Mutating a nanobody against an Acidobacteriota response regulatory protein

The target was a response regulatory domain-containing protein from an Acidobacteriota bacterium.

Target sequence, possibly a single domain: MPRVLIVDDQKFVRDALRDLLAAKEPYWELSEAANGHEAVDLVRRTTPEVVVLDIVMDGMGGVAAAYEIQAIAPETKIVFISTHYTVGEASIITHLVGTGAFVQKADTARLLIPTIKRLLEEAGQPA

Starting nanobody, numbered sequentially along the chain: EVQLVESGGGVVQPGGSLRLSCVASRIISGDGLFAWYRQTPGNQRDWLATILYEHLKGYADSVKGRFTVSRDNAKNTVYLQMNSLRPEDTALYYCRDFNRDYWGQGTLVTVSS

Here is the predicted structure of the unmutated complex.
Amino acid sequence: MPRVLIVDDQKFVRDALRDLLAAKEPYWELSEAANGHEAVDLVRRTTPEVVVLDIVMDGMGGVAAAYEIQAIAPETKIVFISTHYTVGEASIITHLVGTGAFVQKADTARLLIPTIKRLLEEAGQPA
Amino acid sequence: EVQLVESGGGVVQPGGSLRLSCVASRIISGDGLFAWYRQTPGNQRDWLATILYEHLKGYADSVKGRFTVSRDNAKNTVYLQMNSLRPEDTALYYCRDFNRDYWGQGTLVTVSS
Repeated sequence: MPRVLIVDDQKFVRDALRDLLAAKEPYWELSEAANGHEAVDLVRRTTPEVVVLDIVMDGMGGVAAAYEIQAIAPETKIVFISTHYTVGEASIITHLVGTGAFVQKADTARLLIPTIKRLLEEAGQPA
Repeated sequence: EVQLVESGGGVVQPGGSLRLSCVASRIISGDGLFAWYRQTPGNQRDWLATILYEHLKGYADSVKGRFTVSRDNAKNTVYLQMNSLRPEDTALYYCRDFNRDYWGQGTLVTVSS
């Protein structure tokens, strides 16, 4: 039973993603964090299988949070979400964090669940 | 509301060096993610270098070994040291704050004999 942590500093985004995931994957256990520090704390305590992580957040941004998460829970998979996606952003994530999938916020209804399932299958976990 | 101001551009001979600065109008934290890009006329901005904290650095293959990114958080400044400059490095250079998705205005670097 996968545990998925949703991280975004905007409540309406967290609500939309929670509703999307809960409607289509009712057996997934969902949790939420409103900022990077809260996300790192939750990962330390609960070690979710997947973190859905906004890149642009005030304070600790998503890339810094991903770096910290990988240090404390290296088996946790990360899906970055962003309003904007460019080749430069993908290159930065690859160079600094080394791994992670990427989904634009506009594509989350179509791509988020398939992306999470792929990462769970690569980790040998049931989708 | 965050302003980034690049400086240090200019005209330099091939093989020369320049140091670019990017000064932020607000205090930058160690977990701020900053990057350098460049743009030639008619092209998209190309990513060059990225820094997170003082030590996590990434470079595009085209500049690896010649360019070094660094930061001084006490001065709210990110640097790009450019060595062994080539005519192909002629461009408008920008810095970007990823946490707030802001760009600077750019500083022009011209490498010509």

Every structure here was computed, and each binding outcome was inferred from those models rather than measured.

The first step, Y53S with L56I in the nanobody's CDR2, was predicted to impair binding. Both original side chains had rested against target Y67, and Y53 had also hydrogen-bonded to target E68. Serine probably could not span that distance, but the variant could not be placed reliably. The starting design remained the template.

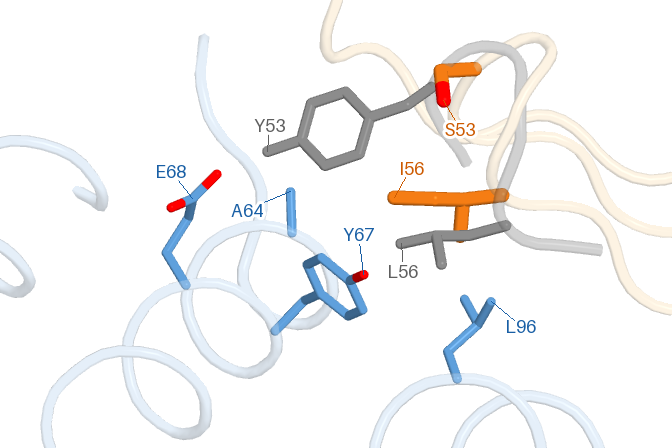
Y53S and L56I near target A64, Y67, E68 and L96, with old side chains gray, new ones orange and target residues blue. Throughout, dashed lines are the polar contacts of just the one model drawn; the text follows the consensus of the predictions, so the two can differ.

Combining Y53W, Y59M and F98Y was predicted to impair binding severely. Tryptophan lacks the hydroxyl that Y53 had offered target E68, while tyrosine added one where F98 had lain against target E89 and I92. Binder Y59 had made a backbone hydrogen bond to target H95. No trustworthy complex emerged to show which change mattered.

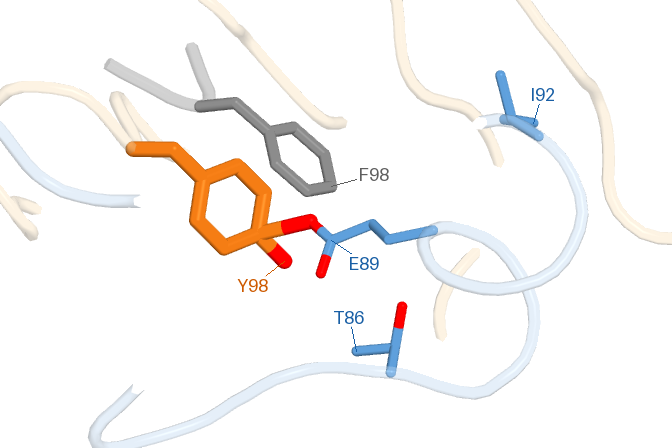
F98Y beside target T86, E89 and I92.

L52I, F98G and D101E together were predicted to impair binding. Binder L52 had covered the hydrophobic target residues V63, A64 and L96, whereas D101 had only grazed target H84. Removing the F98 ring and moving the branch point at position 52 may both have cost packing, though the new binding mode was uncertain.

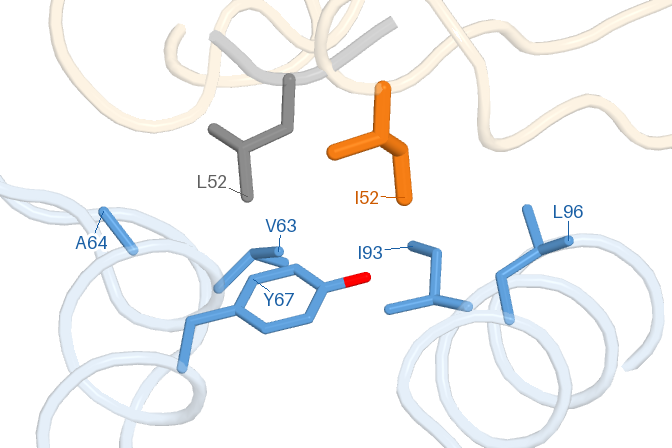
L52I among target V63, A64, Y67, I93 and L96.

G58M, in CDR2, was predicted to improve binding and became the template. Glycine had scarcely reached target H95 and L96, but methionine lay against both and against I92, apparently covering an unused stretch of helix. Elsewhere, binder Y37 gained a hydrogen bond to target E89 and CDR3 engaged target Y85, while binder W47 and T50 gave up some contacts.

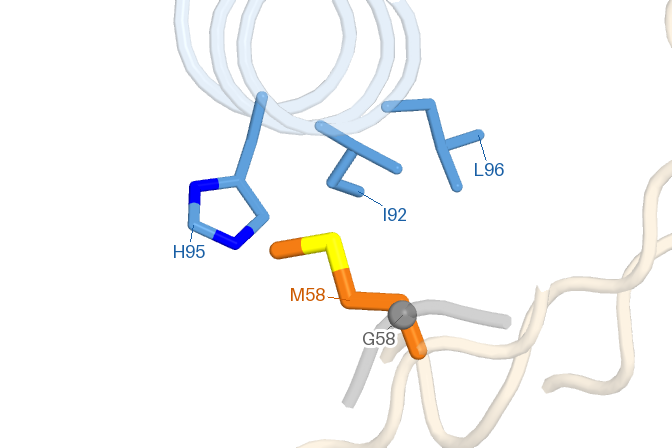
G58M with target I92, H95 and L96.

The pair L33N and T50R was predicted to impair binding greatly. Binder L33, in CDR1, had touched target V63, and T50, in CDR2, had touched target L96. The variant had no dependable placement, but an amide and a bulky charged group would plausibly be costly to bury against these aliphatic side chains.

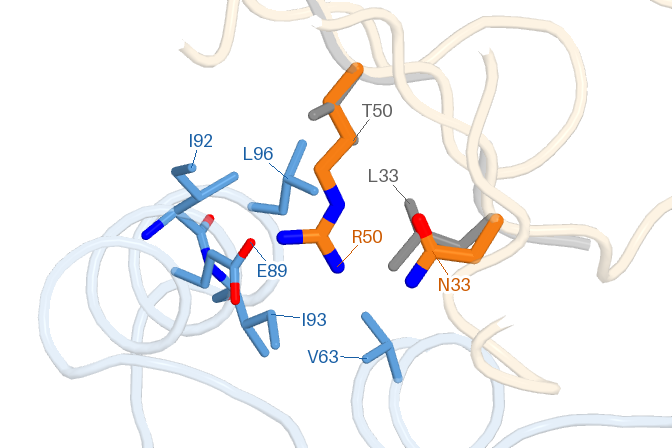
T50R and L33N laid onto the template's pose, near target V63, E89, I92, I93 and L96.

L33I, T50D and Y53K were also predicted to impair binding greatly. Judged from the old contacts, since the new pose was unreliable, they put a carboxylate beside target L96, reshaped the side chain facing target V63 and took the aromatic partner from target Y67. Any attraction between the lysine and target E68 seemed insufficient to compensate.

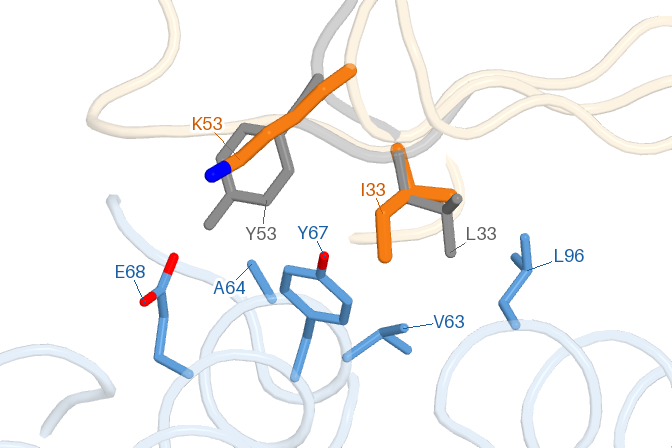
Y53K and L33I laid onto the template's pose, near target V63, A64, Y67, E68 and L96.

G30S with the reversion M58G was predicted to impair binding. Binder position 30 made no lasting contact either way. Without methionine, the packing on target I92, H95 and L96 shrank to a brush with H95, and CDR3 lost contacts with target Y85 and I93. This roughly mirrored the G58M step, making the reversion the likelier cause.

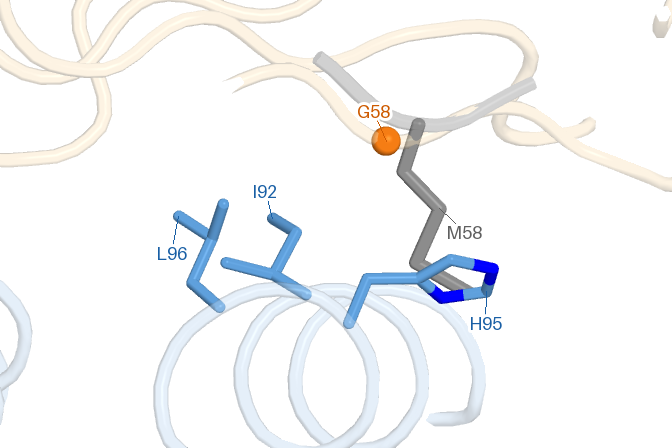
M58G with target I92, H95 and L96.

On its own, D101N in CDR3 was predicted to impair binding. The aspartate had leaned on target H84 and hydrogen-bonded to it, whereas asparagine hardly met it. In this template, the carboxylate may have held the histidine better than an amide could.

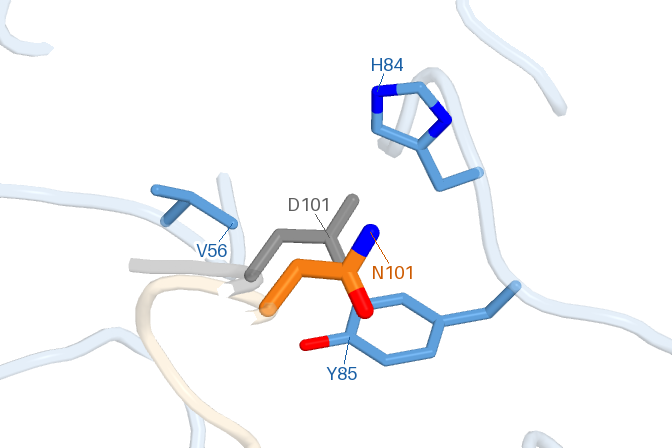
D101N near target V56, H84 and Y85.

G30D and T50V were predicted to improve binding, and both were carried forward. Binder position 30 still had no steady partner, and valine sat against target L96 as threonine had. Exchanging a hydroxyl for a methyl group should suit that nonpolar spot, but the contacts themselves did not explain the gain.

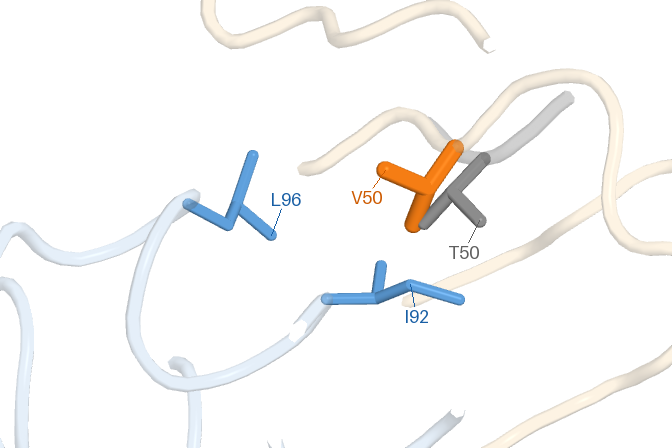
T50V beside target I92 and L96.

S29L, F98M, N99D and D101N, made together, were predicted to improve binding and gave the next template. Binder M98 kept the packing and backbone hydrogen bond with target Y85 but left I93. In the nanobody, L29 found no stable contact and D99 only glancing ones, while R100 gained a hydrogen bond to the backbone of target G59. N101 now hydrogen-bonded to target H84, so its earlier penalty either depended on context or was outweighed.

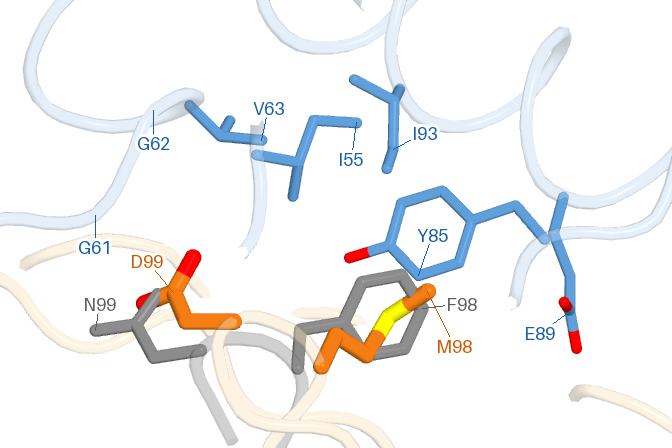
F98M and N99D among target I55, G61, V63, Y85, E89 and I93.

D31S, R96L and N101F were predicted to improve binding and were kept. Binder S31 stayed against target M60. Target E89 lost both its salt bridge to binder R96 and its hydrogen bond to binder Y37, and the R100 bond to target G59 disappeared. In exchange, F101 lay against target H84 and Y85, V50 reached target I92, M98 regained target I93, and D99 formed a backbone-to-backbone hydrogen bond with target M57. The broader packing seemed to repay the lost polar contacts, although no single mutation could be credited.

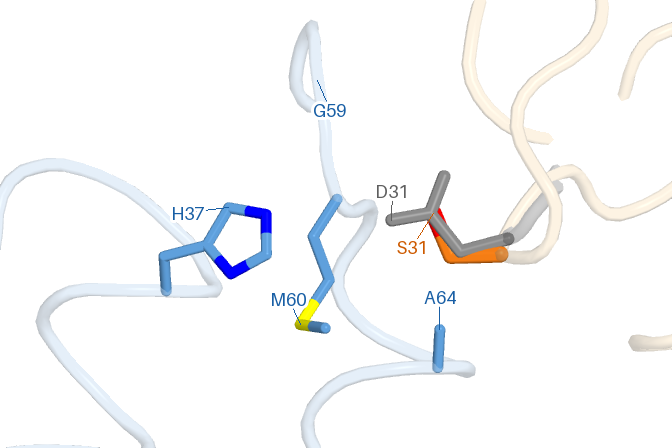
D31S near target H37, G59, M60 and A64.

The single mutation Y53N was predicted to impair binding sharply. Asparagine only skimmed target Y67 and made no bond to E68. Binder L29, V50 and L52 also lost their contacts with target G59, I92 and V63, respectively, suggesting that the tyrosine had helped seat the whole nanobody.

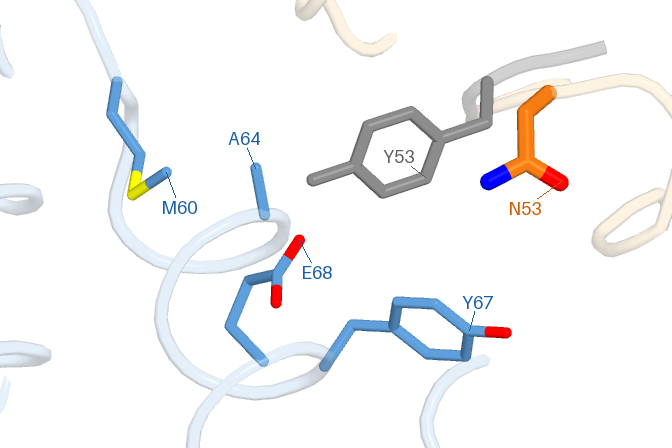
Y53N with target M60, A64, Y67 and E68.

S31G, L33M and H55F were predicted to impair binding substantially. Glycine let go of target M60, while methionine kept target V63 and added L96. Phenylalanine replaced the H55 hydrogen bond to target Y67 with simple packing, and binder L52 lost touch with that ring. The added hydrophobic contact apparently did not offset these losses.

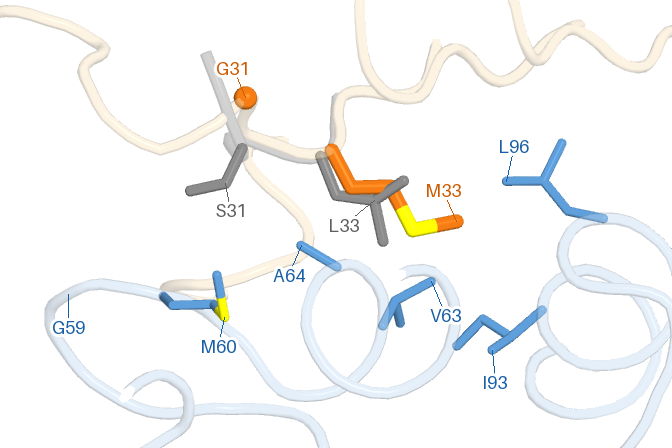
L33M and S31G near target G59, M60, V63, A64, I93 and L96.

Pairing Y53F with F101N was predicted to impair binding heavily. F53 sat against target A64 and Y67 but had no hydroxyl for E68, and N101 retained only a faint contact with target H84. The hydrogen bonds from binder H55 to target Y67 and from D99 to target M57 also went, despite new packing by binder L52 and M98. Either mutation could have been responsible.

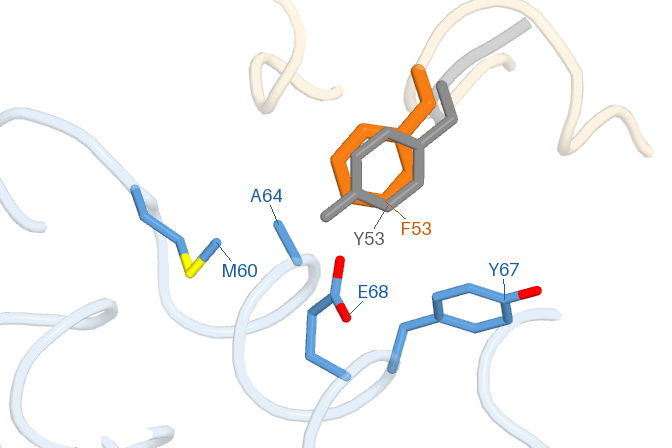
Y53F with target M60, A64, Y67 and E68.

M58G, L96R, D99N and R100G were predicted to impair binding by a wide margin. Binder R96 recovered its salt bridge to target E89. Against that, the nanobody lost the M58 packing on the target helix, the D99 backbone bond to target M57 and the R100 salt bridge to target D58, which together probably mattered more.

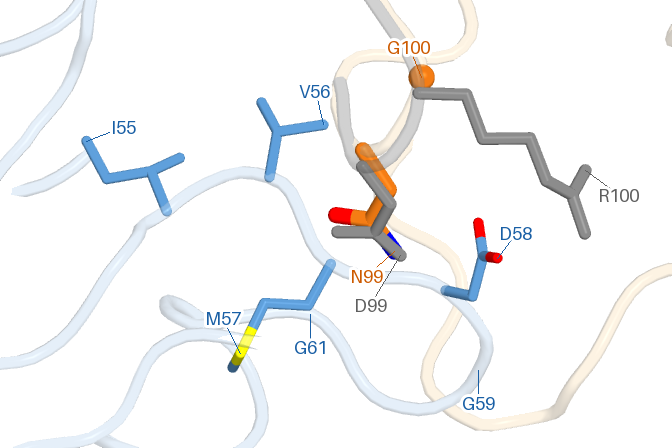
D99N and R100G along target I55, V56, M57, D58, G59 and G61.

L33F with D99L was predicted to impair binding severely. A ring may have been too bulky where L33 had met target V63, or leucine may have disturbed the CDR3 backbone where D99 had paired with target M57. Without a credible model of the complex, both remained guesses.

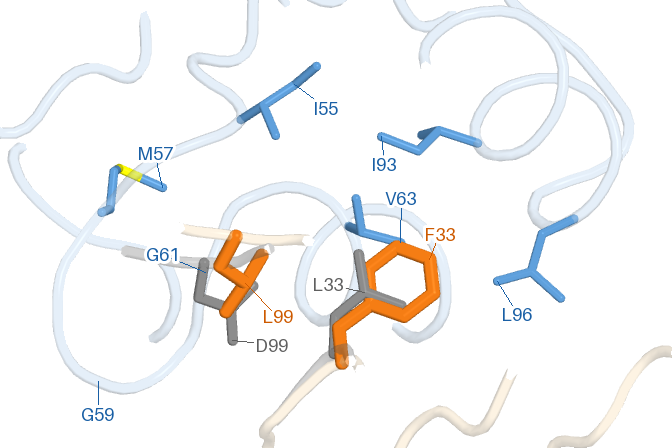
D99L and L33F near target I55, M57, G59, G61, V63, I93 and L96.

L52Q alone was predicted to impair binding greatly. The leucine had nestled among target V63, A64 and Y67. The variant could not be positioned with confidence, but a polar amide would probably have been poorly satisfied in that hydrophobic patch.

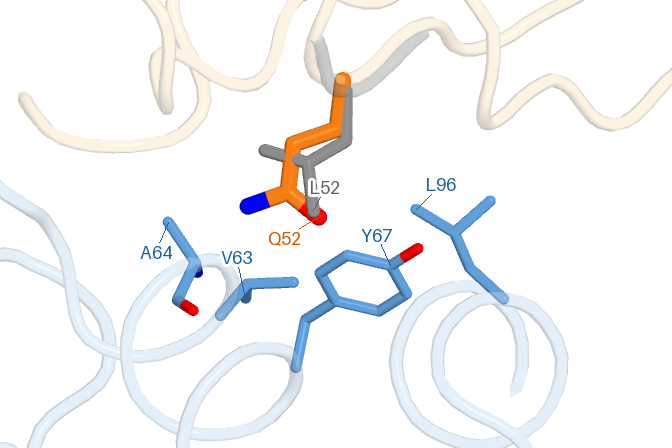
L52Q laid onto the template's pose, near target V63, A64, Y67 and L96.

The best design was therefore the template produced by D31S, R96L and N101F. Relative to the start it carried S29L, G30D, D31S, T50V, G58M, R96L, F98M, N99D and D101F. It was predicted to bind far better, with a confidently modelled interface.

Its sequence: EVQLVESGGGVVQPGGSLRLSCVASRIILDSGLFAWYRQTPGNQRDWLAVILYEHLKMYADSVKGRFTVSRDNAKNTVYLQMNSLRPEDTALYYCLDMDRFYWGQGTLVTVSS

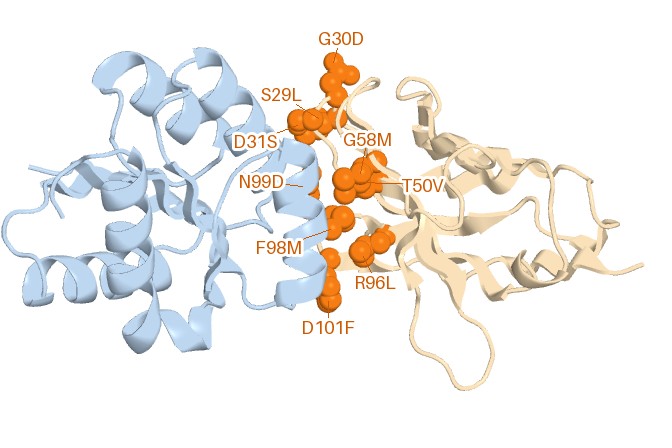
The final complex, with the target pale blue, the nanobody pale orange and side chains that differ from the start as orange spheres.

Against the target's helices, the predictions favored nonpolar binder side chains: L33 and L52 around target V63 and A64, and W47, V50 and M58 on the patch formed by target I92, H95 and L96. Target Y67 was best served by binder Y53, H55 and L56, with the tyrosine also bonding to target E68. Single mutations gave the clearest support for L52, Y53 and M58.

Along the target's loops, the favored CDR3 placed M98 and F101 around target H84 and Y85, the D99 backbone against target M57, and a positive R100 beside target D58, although that evidence came from combined mutations. A salt bridge to target E89 appeared dispensable. The predictions argued against amides or charges facing the hydrophobic patches, glycine in place of contacting side chains, and every tested design that replaced binder L33 or Y53.